A leucine on one of the target's helices lay at the centre of the site, ringed by hydrophobic side chains from the first and third helices of an 81-residue minibinder. The target was an RNA polymerase sigma-70 region 2 domain-containing protein from Lacticaseibacillus.

Target sequence: MTLVKRAAHDSDAFEALFAQYQPMLINMIEHYHLTGFDRDDWLQESRAALLRAVITFNGDTGSKFGAYFRLVAHSQLNGIVRLNLALKRAIDQNAVLMPTVPENKVRETPRAYEDSLLMGIELHEFLDTLSAVEALSFWAEINGTLAQQPLKVQRARERTRRKLENYIADYHRFS

Starting binder: SSASDRAFAALFKVLYRVVTKFLGRVEISPDLTLTDEQMELFEELTEEEFRKRFPGLPPEKRKQLVQIMMAALRDYLEALR

Modelled complex:
């Protein structure tokens, strides 16, 4: 089983894969100066991008994963940059005084990590292949709320995962 | 300023979290136009996030910050067109 396939289910494999890509990820943010979002923030969010890439990549060849992950990560960073600038502009236009940030603010959680997986992917194309129940199952699993959904939504998980794997396999077979 | 940067960072984490949740729960039209119902959902998600992260924030200040987050979402989607 390739390192990429193991990384979806094995945390040691995931961290080994992340270490391989860390120089590329640092290079991507090197020239950005984003207020409130530094290299450590990017490396934390990049784990989400990597997890998203390993979940959505259905390739038999590890050689194509690098190009795929670069696309996923680049799309995520572009989204972060755009949101950062949008917030700056919104604040400037509204002249709102900033609140004092409490020292005990919410810690980063696995759910926040999983939620960030979705920003850089062209999800509307994949979502168009899903039935309504499958789409609910997909989002509920990503958001960590699948257990609270009706049983028919919970049961759709396996079909939805198979469709995702097929979509990624077809995406990478273009040529 | 360090205090200004930390305040901005906290607000950005709210925006990023809520946008990620929002985009995971709705189908946005191909022209990136949001319905009134979708904007109401985003507003509710944003209110909830501020209440969780900053429970001591005065309600009138929270309402102002929620309006800023909604403006940021509109700007973000406009930039993607």
């Amino acid at each position: 089983m390739t390192l990429v396939k193991r990384a979806a289910h094995d945390s040691d494999a995931f961290e080994a894969l992340f270490a391989q890509y860390q120089p590329m990820l640092i290079n991507m943010i090197e020239h950005y100066h984003l207020t409130g979002f530094d290299r450590d923030d990017w490396l934390q969010e990049s784990r989400a991008a990597l997890l998203r890439a390993v979940i959505t990549f259905n390739g038999d060849t590890g050689s194509k994963f690098g190009a795929y992950f670069r696309l996923v990560a680049h799309s995520q960073l572009n989204g972060i940059v755009r949101l950062n600038l949008a917030l700056k502009r919104a604040i400037d236009q509204n002249a709102v005084l900033m609140p004092t940030v409490p020292e005990n603010k919410v810690r980063e959680t696995p759910r926040a990590y999983e939620d960030s997986l979705l920003m850089g992917i062209e999800l509307h194309e994949f979502l168009d292949t899903l039935s309504a129940v499958e789409a609910l199952s997909f989002w509920a699993e990503i958001n960590g709320t699948l257990a609270q959904q009706p049983l028919k939504v919970q049961r759709a998980r396996e079909r939805t995962r198979r469709k995702l794997e097929n979509y990624i396999a077809d995406y990478h077979r273009f040529s | 300023s360090s205090a200004s940067d930390r305040a901005f960072a906290a607000l950005f984490k709210v925006l990023y979290r809520v946008v990620t949740k929002f985009l995971g729960r709705v189908e946005i039209s191909p022209d990136l136009t949001l319905t009134d119902e979708q904007m109401e959902l985003f507003e509710e998600l944003t209110e909830e996030e501020f209440r969780k992260r900053f429970p001591g924030l005065p309600p009138e200040k929270r309402k102002q910050l929620v309006q800023i987050m909604m403006a940021a979402l509109r700007d973000y989607l406009e930039a993607l067109r």

That leucine, target Leu87, met binder Phe8, Phe12, Leu15, Met69 and Ala72. Around this core, binder Lys13 and Asp75 formed salt bridges with target Asp41 and Arg89, respectively. All structures and effects were computed rather than measured, with each mutant's predicted interface compared against that of the incumbent, the best design so far.

## Mutant 1

Incorporating L15K+L57E+M69F+A71E was predicted to reduce affinity sharply. Binder Leu15 had rested against target Leu83 and Leu87, and Met69 against Leu87, while the other two positions made little contact. No reliable complex emerged. Burying a lysine among leucines was a likely cost, though the bulkier phenylalanine may also have interfered.

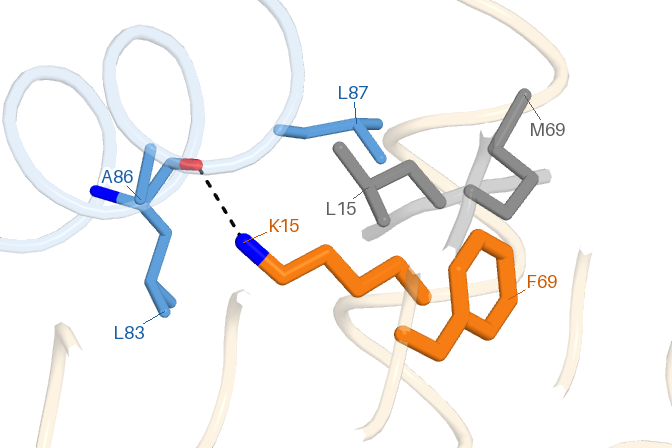
L15K+M69F beside target Leu83, Ala86 and Leu87, with old side chains gray, new ones orange and target residues blue. These views use one predicted model apiece and draw its polar contacts as dashes; the text goes by what most predictions agree on, which may be fewer bonds.

## Mutant 2

With R6E+V66T in place, the binder was expected to bind better, and it became the incumbent. Neither position touched the target consistently, before or after. The pose shifted, however, bringing binder Tyr16 and Leu23 onto target Leu118 and pairing binder Arg17 with target Glu108. The benefit appeared indirect, and the contacts did not reveal which mutation produced it.

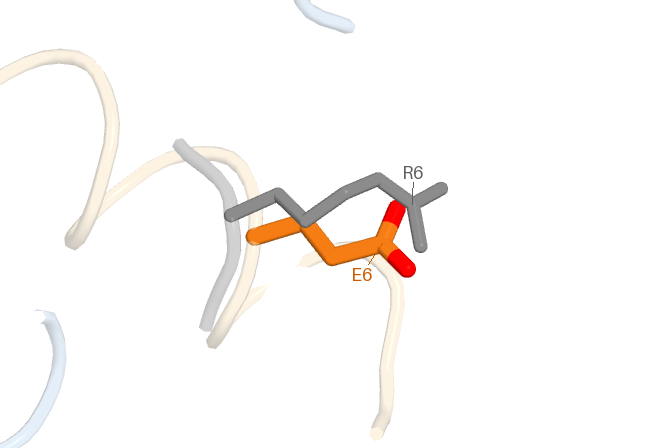
R6E, with no target residue near enough to draw.

## Mutant 3

Once the binder acquired Y16K+T20V+E49Y+L80E, the modelled complex was less stable. Binder Tyr16 had hydrogen-bonded to target Glu45 and Gln76 while leaning on Ile80 and Leu118. Lysine formed a salt bridge with Glu45 but gave up Gln76 and Leu118, and binder Glu80 paired with target Arg82 but lost Ile121. The new ion pairs apparently could not repay the lost packing as the binder moved.

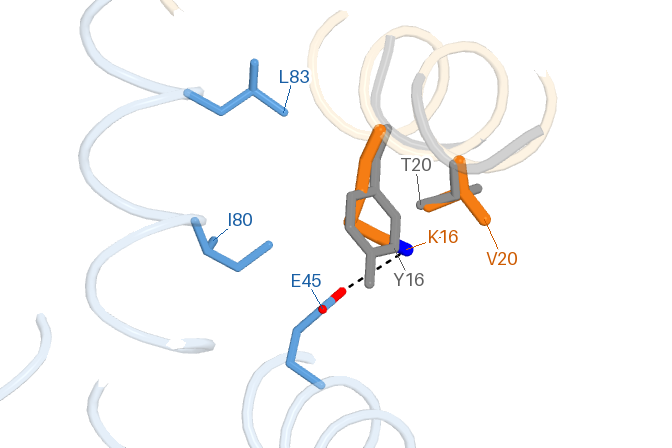
Y16K+T20V near target Glu45, Ile80 and Leu83, with the old binder superposed on the new pose.

## Mutant 4

Introducing F12L+K61Q+M69L+A72N greatly lowered predicted affinity. Binder Phe12 had nestled among target Phe37, Ile80, Leu83, Asn84 and Leu87, and binder Met69 and Ala72 had also touched Leu87. The mutant could not be placed with confidence. Leucine may have underfilled the phenylalanine's pocket, and asparagine may have been too large and polar for the alanine's place.

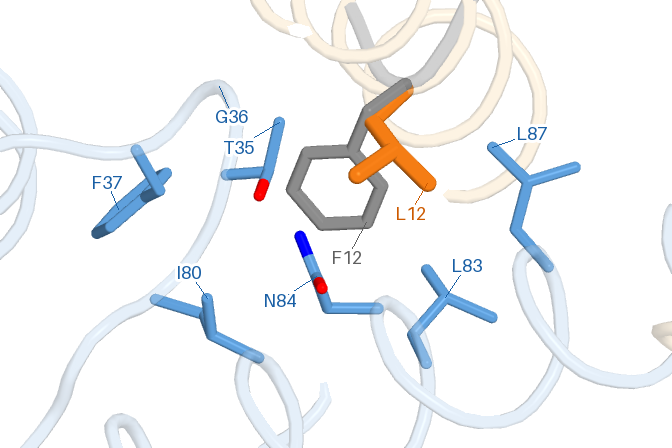
F12L, overlaid on the earlier pose, among target Phe37, Ile80, Leu83, Asn84 and Leu87.

## Mutant 5

Carrying D5K+A7N+F12Y+E49D, the binder was predicted to bind far worse. Binder Tyr12 kept the phenylalanine's neighbours and added a hydrogen bond to the backbone of target Ile80. But the pose changed, binder Lys5 only grazed target Thr35, and Asn7 lost the alanine's contact with target Met98. Accommodating the hydroxyl may have displaced the helix, although its effect was not isolated.

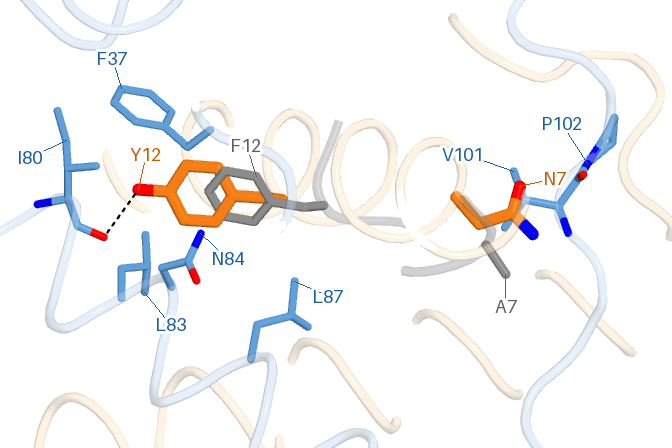
F12Y+A7N with target Phe37, Ile80, Leu87, Val101 and neighbours.

## Mutant 6

With A9G+K61Q, the computed complex was about as stable as before, and the incumbent stayed. Binder position 9 merely brushed target Gly36 either way. Binder Gln61 lost the lysine's hydrogen bond to the backbone of target Leu97 but remained against Pro99, where binder Leu65 joined it. The lysine's charge therefore seemed dispensable.

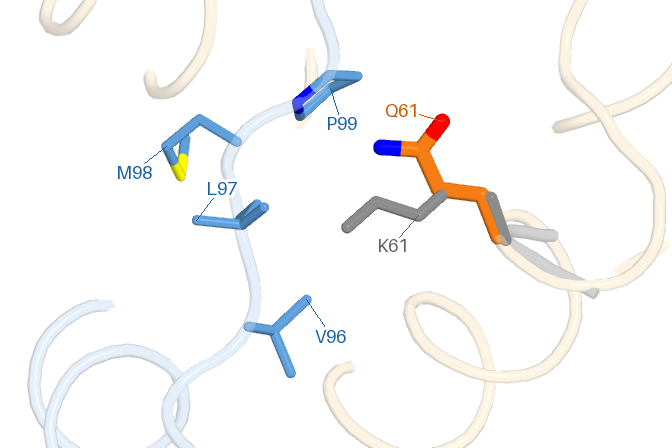
K61Q beside target Val96, Leu97, Met98 and Pro99.

## Mutant 7

Incorporating K13R+K61G cut predicted affinity severely. Binder Arg13 hydrogen-bonded to the backbone of target Gly36 instead of pairing with Asp41, so conserving the charge did not conserve the salt bridge. Binder Gly61 let go of target Leu97 and Pro99, and the pose moved. Either loss could have mattered.

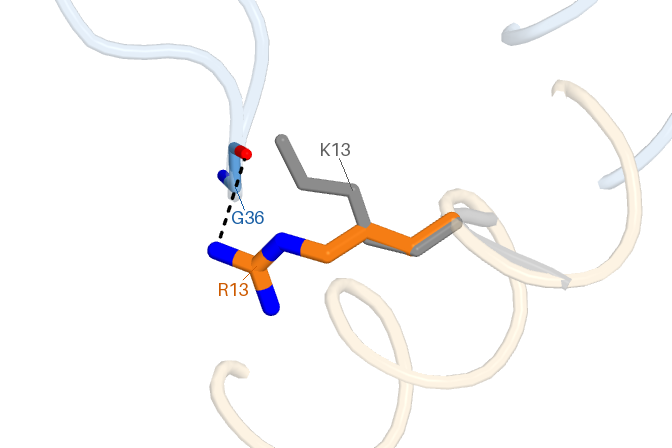
K13R near target Gly36, with the old binder superposed on the new pose.

## Mutant 8

With F8I+F12M+T20E+G24F in place, modelled binding was much weaker. Binder Phe8 had reached from target Thr35 across Leu87 and Ile91 to Met98, next to the pocket holding binder Phe12. No dependable pose remained. Both replacements were hydrophobic, suggesting that the rings' size and shape mattered, though binder Glu20 might also have been repelled by target Asp115.

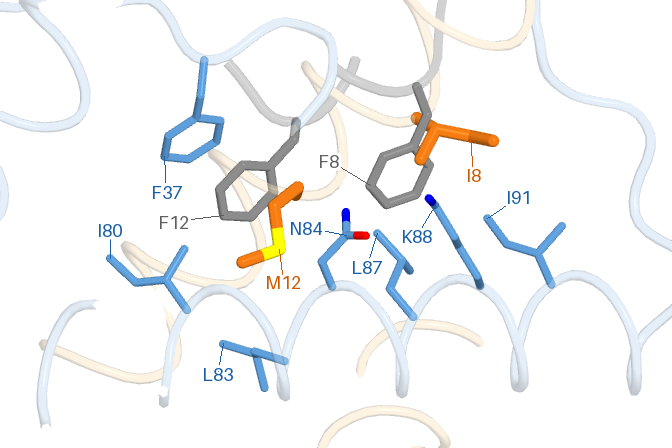
F12M+F8I among target Phe37, Ile80, Leu83, Leu87 and Ile91.

## Mutant 9

After the binder acquired F12Y+K21P, the predicted complex was far less stable. Binder Tyr12 again bonded to the backbone of target Ile80, and again the binder shifted, this time losing contacts with target Leu118 and Ile121. Binder Lys21 had only skimmed target Asp115, but proline lacks the amide hydrogen a helix needs, so distortion of the first helix was also plausible.

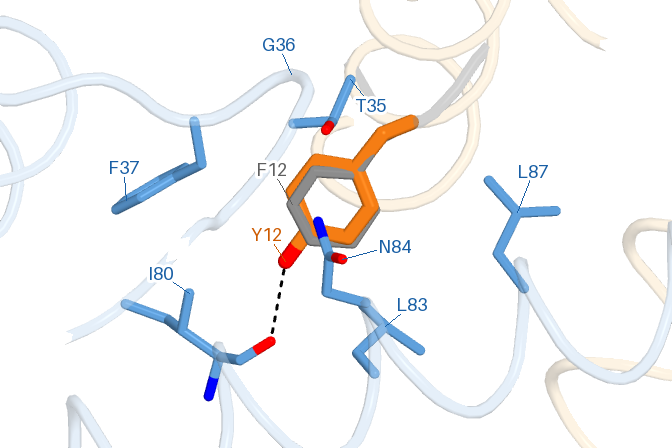
F12Y near target Phe37, Ile80 and Leu87, with the old binder superposed on the new pose.

## Mutant 10

Adding F8Y+R53L+Q64F+D75W was predicted to weaken affinity greatly. The mutations removed the charges that had linked binder Arg53 to target Glu108 and binder Asp75 to target Arg89, and put a hydroxyl on the closely surrounded binder Phe8. Any of these could have hurt, and without a trustworthy pose the new contacts were unknown.

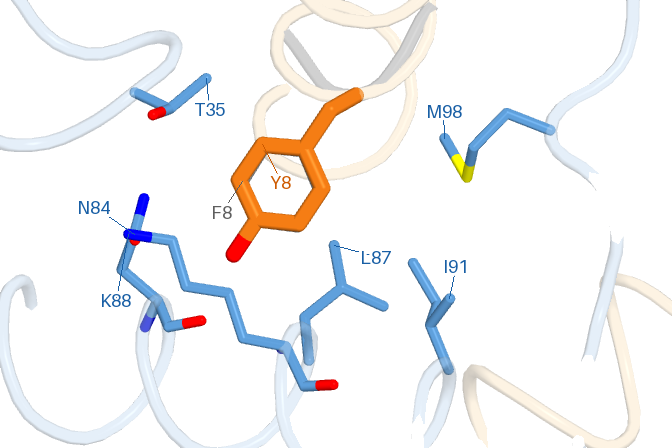
F8Y, overlaid on the earlier pose, among target Thr35, Leu87, Lys88, Ile91 and Met98.

## Mutant 11

With L15Y+R17G, the binder was expected to bind worse. Binder Tyr15 still lay against target Leu83 and Leu87, but Gly17 surrendered the arginine's salt bridges to target Glu108 and Asp115. The binder moved, gaining contacts around target Gly36 while leaving Leu118. Lost charge pairing and glycine's poor helix propensity offered one explanation, the larger ring another.

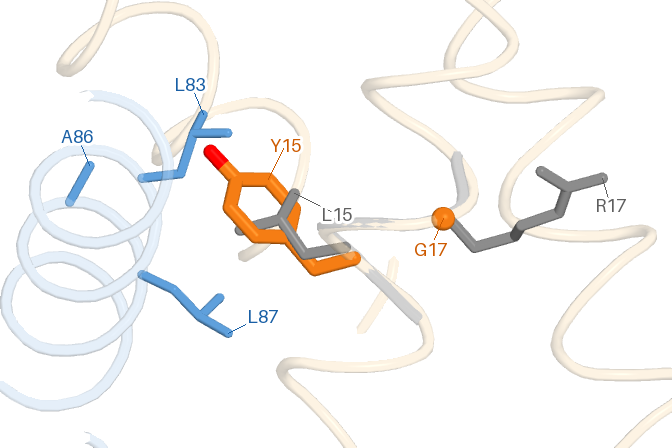
L15Y+R17G with target Leu83, Ala86 and Leu87, the old binder superposed on the new pose.

## Mutant 12

Acquiring K52R+L77Y left the modelled complex less stable. Binder position 52 traded a glancing contact with target Val106 for one with Glu108, and binder Tyr77 lost the leucine's faint touch on target Ile121. These small changes explained little. The cost may have come from a shift that undid the contacts gained in mutant 2.

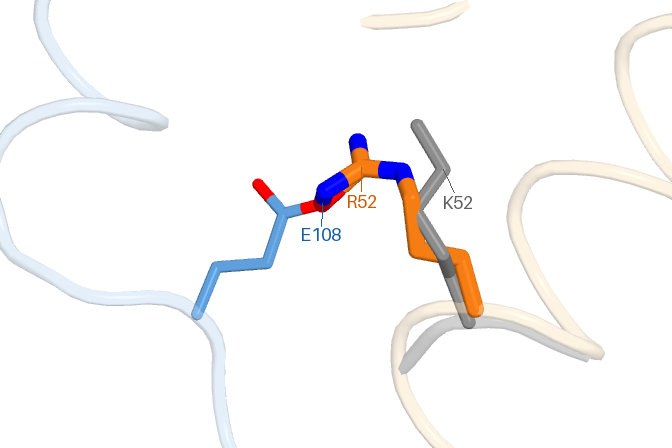
K52R near target Glu108, with the old binder superposed on the new pose.

## Mutant 13

Incorporating T20V+T46V+K52E+K61Q boosted predicted affinity, and this mutant, retaining R6E+V66T, became the incumbent. Where threonine had hardly made contact, binder Val20 settled against target Arg111 and Asp115 and formed a backbone-to-backbone hydrogen bond with Ser116. Binder Glu52 gained a backbone hydrogen bond to target Asn104, Gln61 held target Leu97 and Pro99, and binder Val46 stayed off the interface.

Closer engagement of these target loops apparently outweighed losing the contacts of binder Arg17 with target Glu108 and binder Leu23 with target Leu118. No single mutation could take the credit, and both T20V and K61Q had appeared in mutants that fared worse.

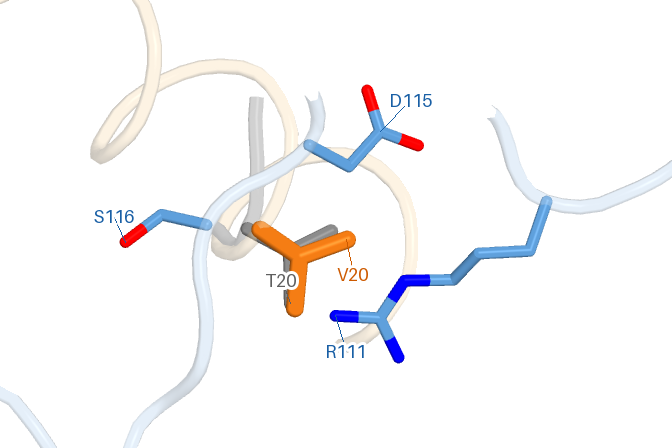
T20V beside target Arg111, Asp115 and Ser116.

## Mutant 14

With L11Q+K21Y+A71S+D75F in place, the binder was predicted to bind far worse than the new incumbent. Binder Gln11 touched target Val101 instead of Met98 and Pro99. Binder Phe75 spread over target Ala86, Arg89, Ala90 and Gln93 but sacrificed the salt bridge, while binder Tyr16 lost target Gln76 and Leu118. The ring's broader contact seemed a poor exchange for these interactions.

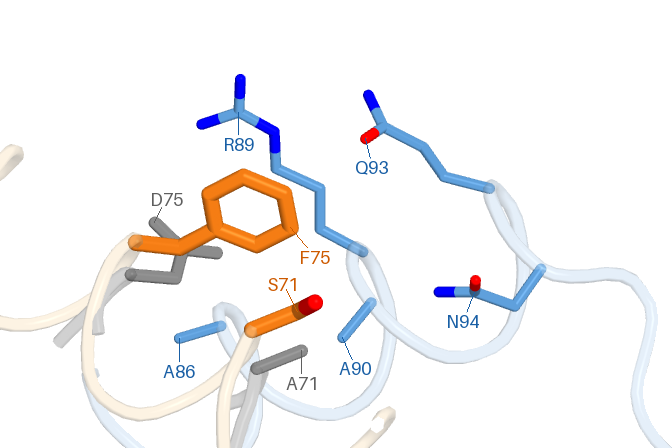
D75F+A71S beside target Ala86, Arg89, Ala90, Gln93 and Asn94.

## Mutant 15

Once the binder acquired L11R+V20W+G24Q+Q64L, the computed complex was much less stable. No convincing binding arrangement was found. Arginine put a charge where binder Leu11 had met the nonpolar target Met98 and Pro99, and tryptophan may have been too bulky for the valine's place against the target loop.

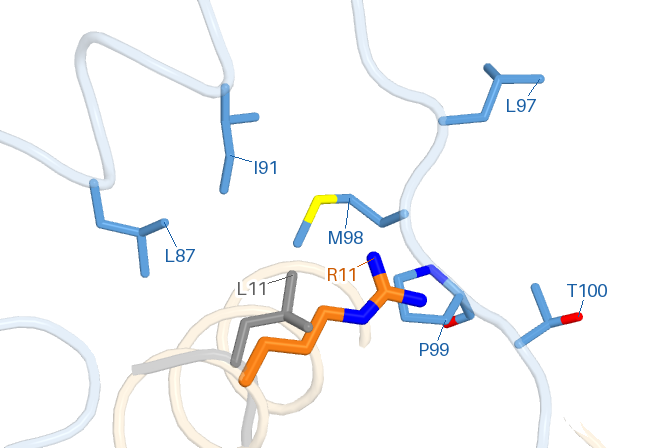
L11R, overlaid on the earlier pose, near target Leu87, Ile91, Met98 and Pro99.

## What the target wanted

The best design overall was mutant 13, carrying R6E+T20V+T46V+K52E+K61Q+V66T. Its interface was modelled with confidence, and it was predicted to bind far better than the starting binder.

Final binder: SSASDEAFAALFKVLYRVVVKFLGRVEISPDLTLTDEQMELFEELVEEEFRERFPGLPPEQRKQLTQIMMAALRDYLEALR

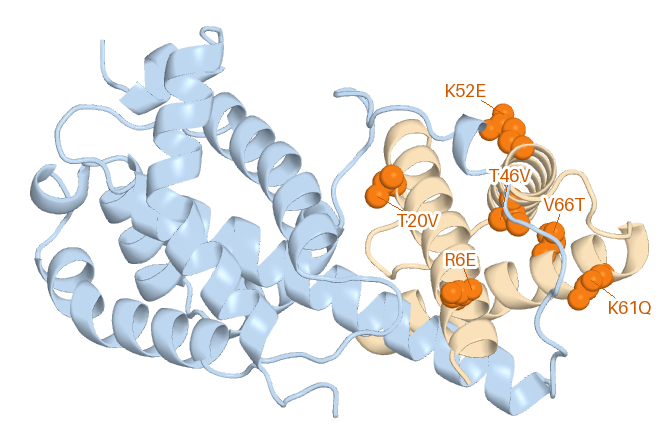
The final complex, with the target pale blue, the binder pale orange and side chains that differ from the start as orange spheres.

The predictions favored keeping a hydrophobic face against target Leu83 and Leu87, built from binder Phe8, Phe12, Leu15, Met69 and a small Ala72. Beside it, binder Leu11 covered target Met98 and Pro99, and binder Tyr16 supplied both a ring for packing and hydrogen bonds to target Glu45 and Gln76. At the rim they favored complementary charges, with binder Lys13, Arg17, Arg53 and Asp75 facing target Asp41, Asp115, Glu108 and Arg89, respectively.

The predicted gains came from outside that core, in combinations that adjusted the pose or engaged the target's loops. These left a compact valine at binder position 20 and glutamate at 52, while either lysine or glutamine served at 61. Because mutations always came in groups, the preferences at single positions remained inferences. On that evidence, the changes to avoid were replacing the core phenylalanines, even with tyrosine, putting polar or charged groups on the hydrophobic face, giving up the rim's charged side chains, and placing proline or glycine at binder positions 21 and 17, respectively.